Scientist: How does a nanobody grip a largely helical surface that mixes acidic side chains with tyrosines and amides? The target is a WYL domain-containing protein from Companilactobacillus.

Target: MQKIQNDYEKNYHDIKFECTLTKLGVELFYKNNYPNMYLKKVNKVYYLYGGYNQEEFDYMVQYLITLGNNVKINYPQELKDAYLAELKRIIAQY

Starting nanobody: QVQLQESGGGLVQAGGSLRLSCAASGSTSSIYGSGWYRQAPGKEREFVAAIRWSGSTSYADSVKGRFTISRDNAKNTVYLQMNSLKPEDTAVYYCAVFTVPRTPKRYWGQGTQVTVSS

Co-folded model of the target and the binder:
């Protein structure tokens, strides 16, 4: 039971993603991290990258919203589109 | 902690239908999305369908138009309605749930066998 569940979790990350973060974005990630996500620094630029699964998509979008203006989504396009649509809904409240 | 129990699998002739159920128990208020995956012998597990807490759904191309994911929040149960079944749909079907709030984590059921004969 537990061994089978652990093996499958290790093997199943449907969708790869990458974001650029500000330095504050990196600090925010450390305070409230997300499994299967990783940080790297290339040429003074911070990246958050990793994978997520289809059923967590809505939570993934909301998580990135919590980073405010400290995140820029590079790919996939579906994640970027959903993030931007959520921002438009937020703006529309005013 | 979430426990999942799949049911509804079995043997069915091609063209037939089955409805799979995945009943969740434990900390079910922490579930933020659910999905179905399948694994045929000798193959890697593949995505079938997902339903998110918003109600939006996603399907693998191979099942679009034939399979429908749905949920009954009062029963903490997710369903997979499988119509127009083909022998290629033969697999063990697993339900999965994605949970928060403390640490995002995915839980799997034990699986239910679906066998589609010609």
């Amino acid at each position: 039971m537990q061994k089978i569940q652990n093996d499958y979790e290790k093997n199943y990350h449907d969708i790869k993603f990458e974001c650029t973060l500000t330095k504050l974005g990196v600090e925010l990630f450390y305070k409230n991290n997300y499994p299967n996500m990783y940080l790297k620094k290339v040429n003074k630029v911070y990246y958050l990258y990793g994978g997520y699964n289809q059923e967590e998509f809505d939570y993934m979008v909301q998580y990135l919203i919590t980073l405010g203006n400290n995140v820029k989504i590079n790919y996939p396009q579906e994640l970027k589109d959903a993030y931007l649509a959520e921002l438009k809904r937020i703006i529309a409240q005013y | 902690q979430v426990q999942l129990q799949e049911s509804g699998g079995g043997l069915v002739q091609a063209g037939g239908s089955l409805r799979l159920s995945c009943a969740a128990s434990g900390s079910t208020s922490s579930i933020y999305g659910s999905g179905w995956y399948r694994q045929a012998p000798g193959k890697e597990r593949e995505f079938v369908a997902a339903i998110r807490w918003s109600g939006s759904t996603s399907y693998a191309d191979s099942v679009k138009g034939r399979f429908t994911i749905s949920r009954d929040n009062a029963k903490n149960t997710v369903y997979l309605q499988m119509n127009s079944l083909k022998p290629e749909d033969t697999a063990v079907y697993y339900c999965a749930v994605f949970t928060v709030p403390r640490t995002p984590k995915r839980y799997w059921g034990q699986g239910t066998q679906v066998t589609v004969s010609s």

Colleague: Burying carboxylates costs hydration, so they need polar partners, while tyrosine rings offer surfaces to pack against. The structures and outcomes here are all model predictions, untested by experiment. Numbering is sequential along each chain, and every replacement is made in the nanobody's best design so far, the incumbent.

Scientist: Should I expect Arg106Glu, in CDR3, to leave binding intact or change it?

Colleague: Change it, much for the worse, the predictions say. Arg106 forms a salt bridge with target Glu55, hydrogen-bonds to Asn53 and the Tyr12 backbone, and lies against Glu9. Glutamate gives no reliable pose, probably because it puts negative charge among acids.

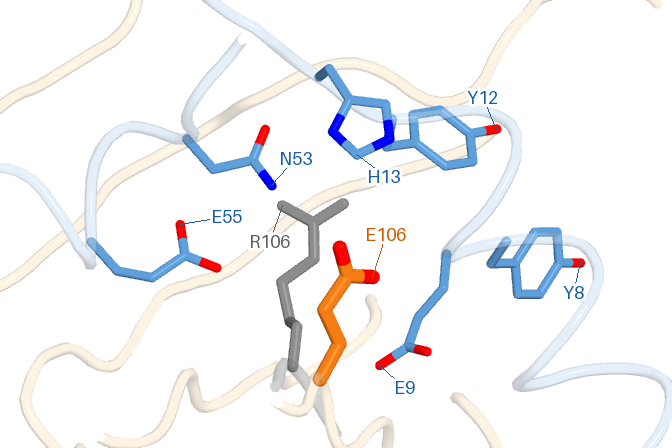
Arg106Glu overlaid on the earlier pose near target Glu9, Tyr12, Asn53 and Glu55, with the old side chain gray, the new one orange and target residues blue. Only one of the repeated predictions is pictured each time, with dashes for its possible hydrogen bonds; a bond that most other predictions lack is treated as absent in the text.

Scientist: True or false: with Val100Ala, the nanobody binds less well than the incumbent.

Colleague: False; predicted binding improves, so we keep it. This CDR3 position rests on target Tyr59 either way. Binder Tyr32 now reaches that ring too, perhaps because alanine leaves room, though binder Arg45 loses a backbone hydrogen bond to target Tyr12.

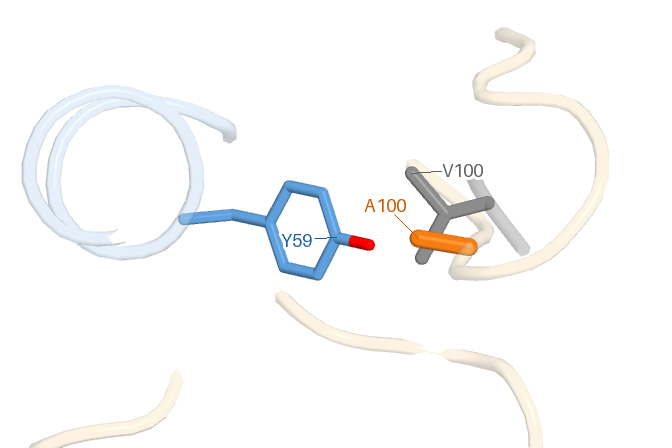
Val100Ala beside target Tyr59.

Scientist: Gain, loss or no change from Pro104Lys?

Colleague: A predicted gain, carried forward. In CDR3, proline touches only target Pro35. Lysine also lies along Tyr34 and Tyr59 and hydrogen-bonds to Asn32 and the Asn33 backbone. Its long chain and amine tip seem to suit this loop, although binder Trp53 leaves target Asp58.

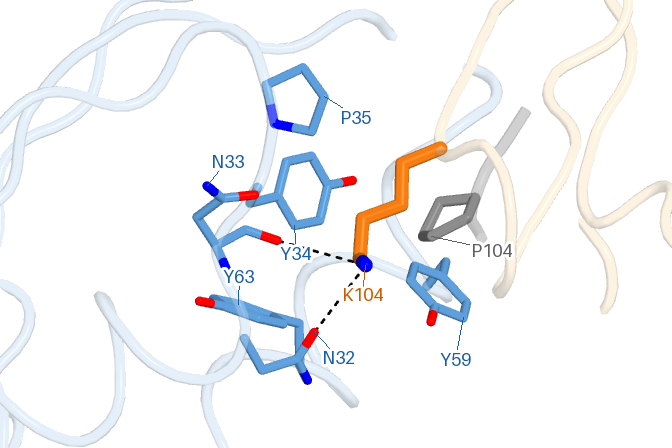
Pro104Lys with target Asn32, Asn33, Tyr34, Pro35 and Tyr59.

Scientist: Would Ser34Gly, in CDR1, preserve binding or alter it?

Colleague: Alter it, for the worse, in the model. Both residues merely graze target Glu55, so the contacts don't explain it. Glycine may loosen the nanobody's own structure.

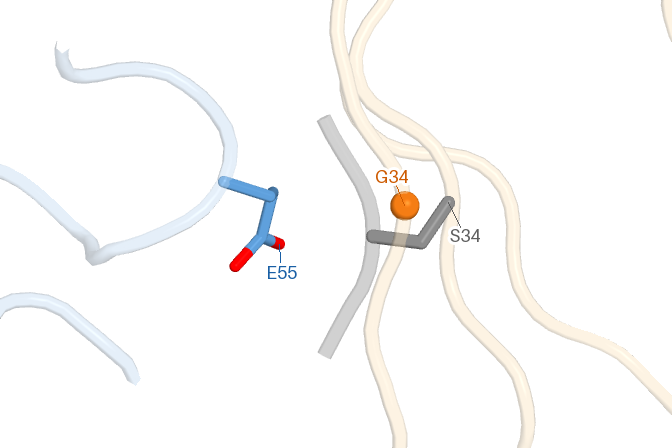
Ser34Gly near target Glu55.

Scientist: True or false: Gly33Pro+Gly35Leu weakens binding.

Colleague: True, predicted binding is far worse, with no credible pose. Both CDR1 glycines sit just within reach of target Glu55. Proline could strain the backbone or leucine could crowd the interface; the pair doesn't separate them.

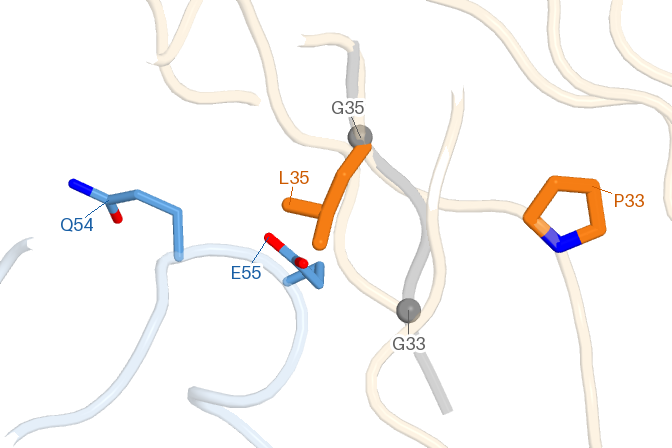
Gly33Pro+Gly35Leu overlaid on the earlier pose near target Gln54 and Glu55.

Scientist: Gain, loss or no change from Arg52Lys, in CDR2?

Colleague: A large predicted loss. Arg52 hydrogen-bonds to the side chain and backbone of target Gln54, lies against Glu55, Phe57 and Asp58, and pairs with Glu78. Lysine keeps the charge but yields no dependable pose, suggesting that arginine's flat, branched donor group matters.

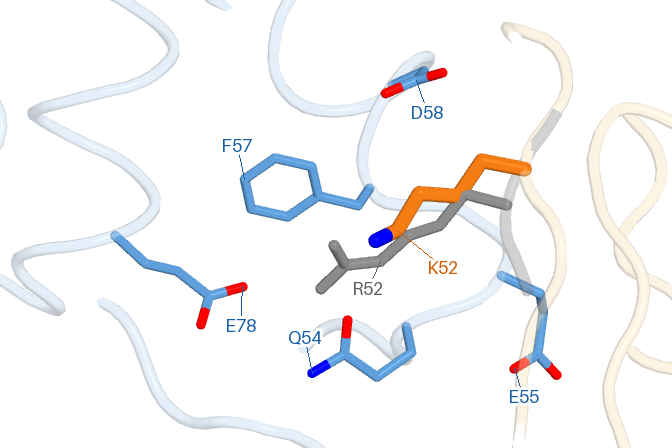
Arg52Lys with target Gln54, Phe57, Asp58 and Glu78.

Scientist: Should I expect Tyr32Lys+Ser54Gly to leave binding intact?

Colleague: Expect a change for the better; both join the incumbent. Lys32 in CDR1 still packs against target Tyr59. Gly54 in CDR2 gives up serine's side-chain hydrogen bond to target Asp58 but keeps the backbone one. Binder Trp53 settles onto Asp58 and Tyr59, while binder Phe98 leaves target Glu55. Added positive charge or a more accommodating turn could help, but neither replacement earns the credit alone.

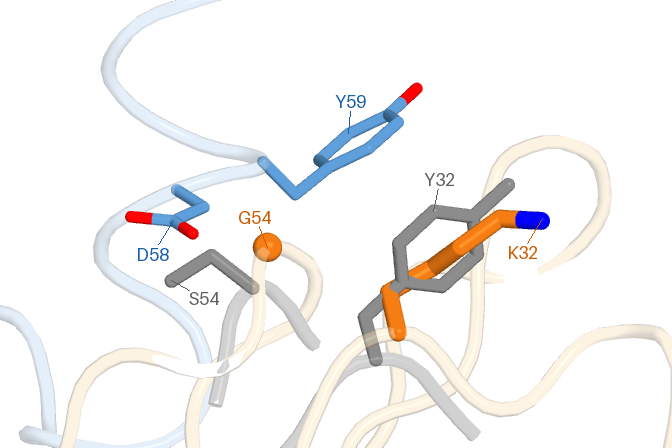
Tyr32Lys+Ser54Gly with target Asp58 and Tyr59.

Scientist: True or false: with Lys32Ile+Gly33Ser, binding falls below the incumbent's.

Colleague: True, far below, as modelled. Lys32's contact with target Tyr59 and Gly33's light touch on Glu55 give way to an uncertain pose. Both pairs that remove Gly33 fare badly, hinting that glycine matters there, but each includes another replacement.

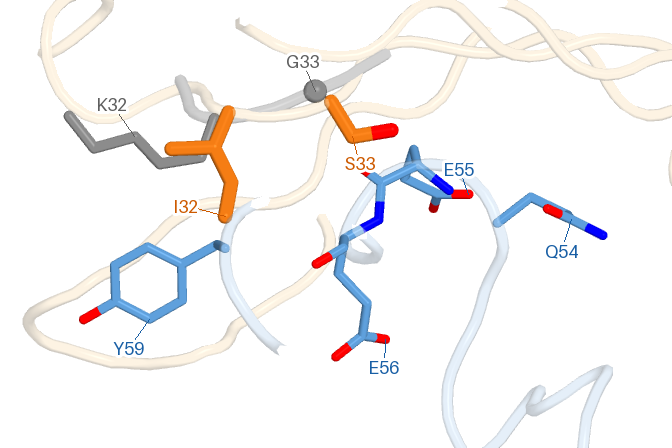
Lys32Ile+Gly33Ser overlaid on the earlier pose near target Glu55 and Tyr59.

Scientist: Gain, loss or no change from Trp53Asn+Lys104Arg?

Colleague: A large computed loss, and the pose shifts. Binder Asn53 makes no lasting contact, whereas tryptophan covers target Asp58 and Tyr59. Arg104 abandons target Asn32, Asn33, Tyr34 and Tyr59 for backbone hydrogen bonds to Pro35 and Gly51 and a salt bridge with Glu56. Binder Arg52 also loses target Glu78. The new bonds apparently cannot compensate, though either replacement could be responsible.

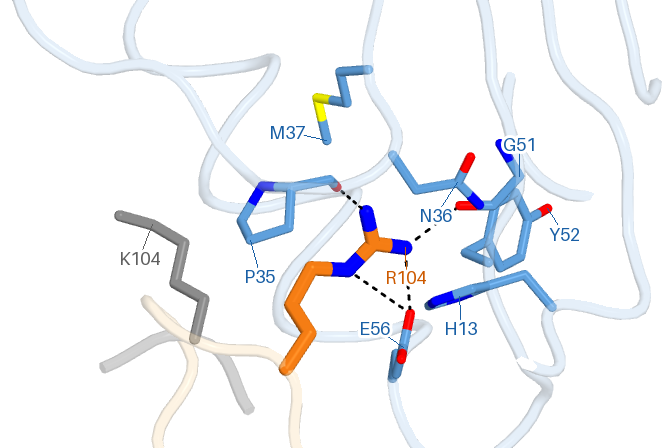
Lys104Arg with target Pro35, Gly51 and Glu56.

Scientist: Does Gly35Arg leave binding intact or change it?

Colleague: It changes predicted binding, much for the worse, leaving no convincing pose. Glycine only brushes target Glu55, and although arginine complements that charge, there is probably no room for it. Crowding would also fit the earlier pair containing leucine.

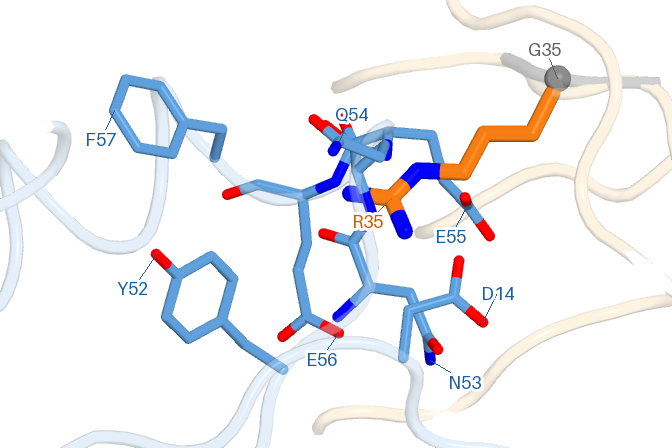
Gly35Arg overlaid on the earlier pose near target Asn53, Gln54, Glu55 and Glu56.

Scientist: True or false: Thr99Val, in CDR3, costs binding.

Colleague: False; it is predicted to bind better and becomes the incumbent. Neither residue steadily touches the target. Elsewhere, binder Arg45 gains target Tyr8 and binder Lys104 gains target Tyr63, while binder Tyr37 loses target Tyr12. Swapping a hydroxyl for a methyl may help seat the loop.

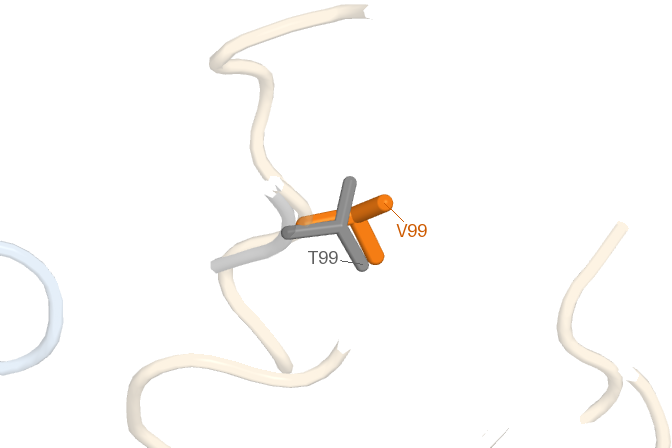
Thr99Val, with no target residue close enough to draw.

Scientist: Gain, loss or no change from Tyr107Phe?

Colleague: Essentially no predicted change, so the incumbent stays. Neither ring makes a persistent target contact from this CDR3 position, and the hydroxyl seems dispensable. Binder Tyr37 regains target Tyr12 without evident benefit.

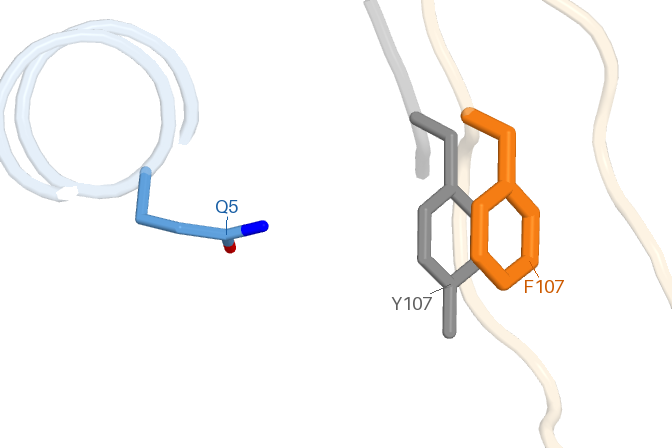
Tyr107Phe near target Gln5.

Scientist: Should I expect Lys105Tyr, also in CDR3, to preserve binding or change it?

Colleague: Expect a change, much for the worse, with no trustworthy pose. Lys105 has no steady target partner, so contacts offer no explanation. Its charge may help near an acidic surface, or tyrosine may distort the loop.

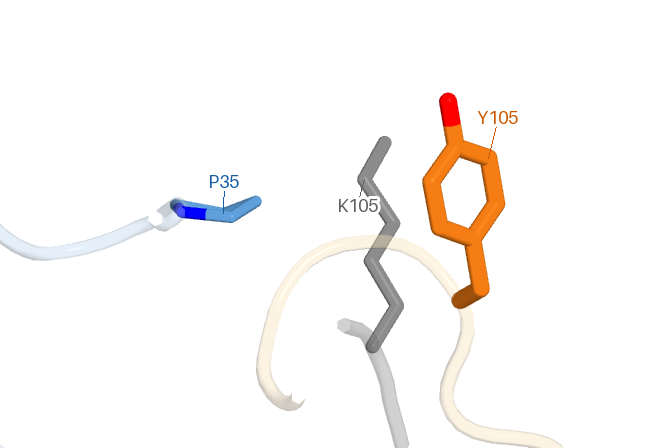
Lys105Tyr overlaid on the earlier pose near target Pro35.

Scientist: True or false: with Gly55Asn, in CDR2, the nanobody binds less well.

Colleague: True, by prediction. Either residue scarcely meets target Asp58. Binder Lys104 loses target Tyr63, while binder Arg106 gains packing against target Tyr12. These distant changes explain little; the turn may prefer glycine's flexibility.

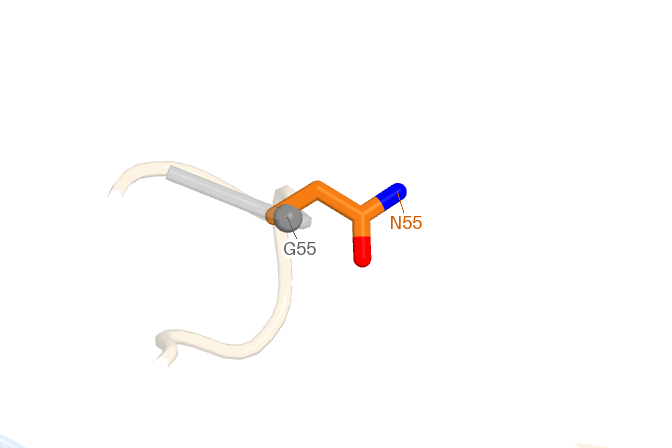
Gly55Asn, with no target residue close enough to draw.

Scientist: Gain, loss or no change from Arg106Lys?

Colleague: A large modelled loss. In the incumbent, arginine bridges target Glu9 and Glu55 and hydrogen-bonds to Asn53 and the Tyr12 backbone. Lysine keeps only the Glu55 salt bridge, and binder Arg45 comes off target Tyr8. A single amine apparently cannot serve so many partners.

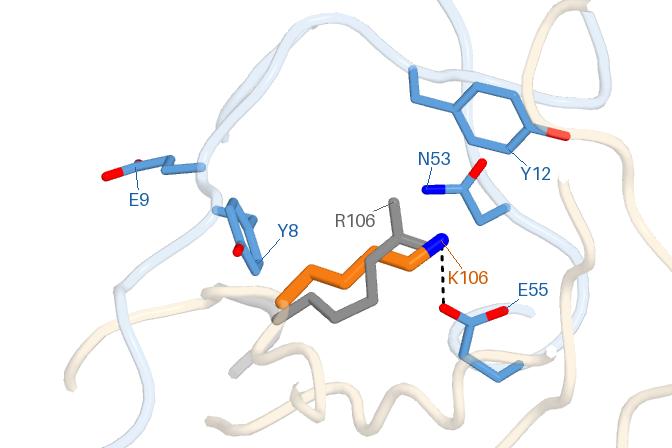
Arg106Lys with target Glu9, Tyr12, Asn53 and Glu55.

Scientist: Will Arg52Ile leave binding intact or alter it?

Colleague: Predicted binding becomes far worse, and the pose is unresolved. Isoleucine can offer neither arginine's hydrogen bonds to target Gln54 nor its salt bridge with Glu78. Taken with lysine, this suggests that neither hydrophobic bulk nor charge alone suffices.

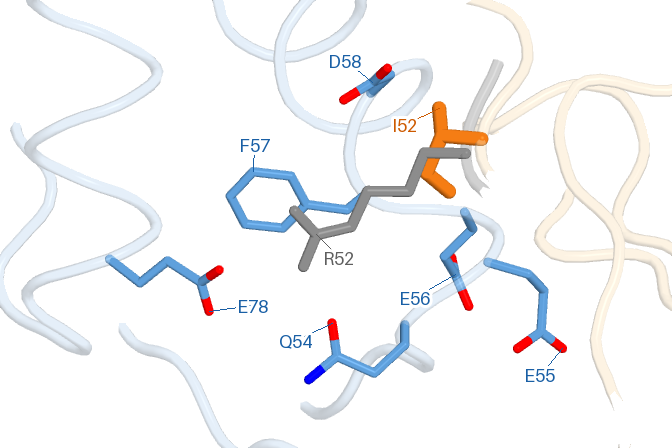
Arg52Ile overlaid on the earlier pose near target Gln54, Phe57, Asp58 and Glu78.

Scientist: True or false: Arg106Ile binds less well than the incumbent.

Colleague: True, far less well by prediction, with no reliable placement. A hydrocarbon cannot replace arginine's bonds to target Glu9, Glu55, Asn53 and Tyr12. Like glutamate and lysine, it lacks the guanidinium group that this pocket seems to need.

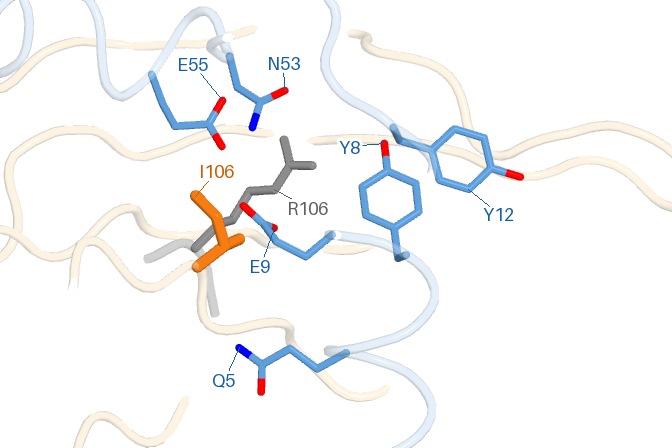
Arg106Ile overlaid on the earlier pose near target Glu9, Tyr12, Asn53 and Glu55.

Scientist: Which design comes out best overall?

Colleague: The one carrying Tyr32Lys+Ser54Gly+Thr99Val+Val100Ala+Pro104Lys. It is predicted to bind far better than the start, with a confidently modelled interface.

Final nanobody: QVQLQESGGGLVQAGGSLRLSCAASGSTSSIKGSGWYRQAPGKEREFVAAIRWGGSTSYADSVKGRFTISRDNAKNTVYLQMNSLKPEDTAVYYCAVFVAPRTKKRYWGQGTQVTVSS

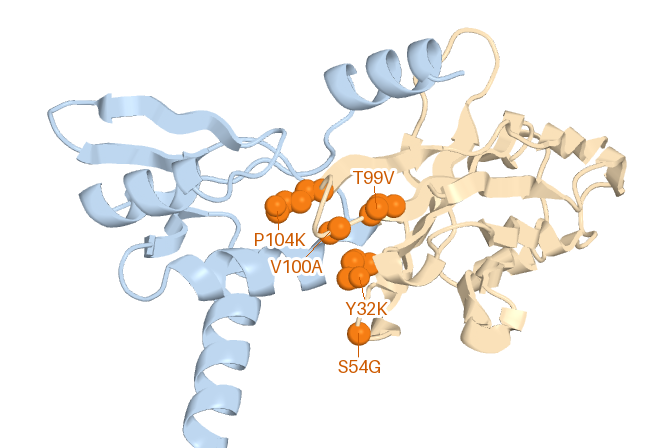
The final complex, with the target pale blue, the binder pale orange and side chains that differ from the start as orange spheres.

Scientist: So what does this target want from a binder?

Colleague: The predictions favor two arginine anchors: binder Arg52 against target Gln54 and Glu78, and binder Arg106 among target Glu9, Tyr12, Asn53 and Glu55. They favor Lys104 reaching the target's Asn32 to Pro35 loop, small Ala100 against target Tyr59, and Val99 beside it without direct contact. Binder Lys32, Trp53 and Phe98 also surround Tyr59, and Gly54 bonds to target Asp58 through its backbone, though their individual worth is unresolved. From the framework, Tyr37 meets target Glu55, Phe47 meets Gln54, and Arg45 and Trp108 meet Tyr8.

The predictions argue against replacing either anchor, even with lysine, and against bulk at binder position 35. They also favor keeping Ser34, Gly55, Lys105 and, less certainly, Gly33, even though these make little or no contact with the target.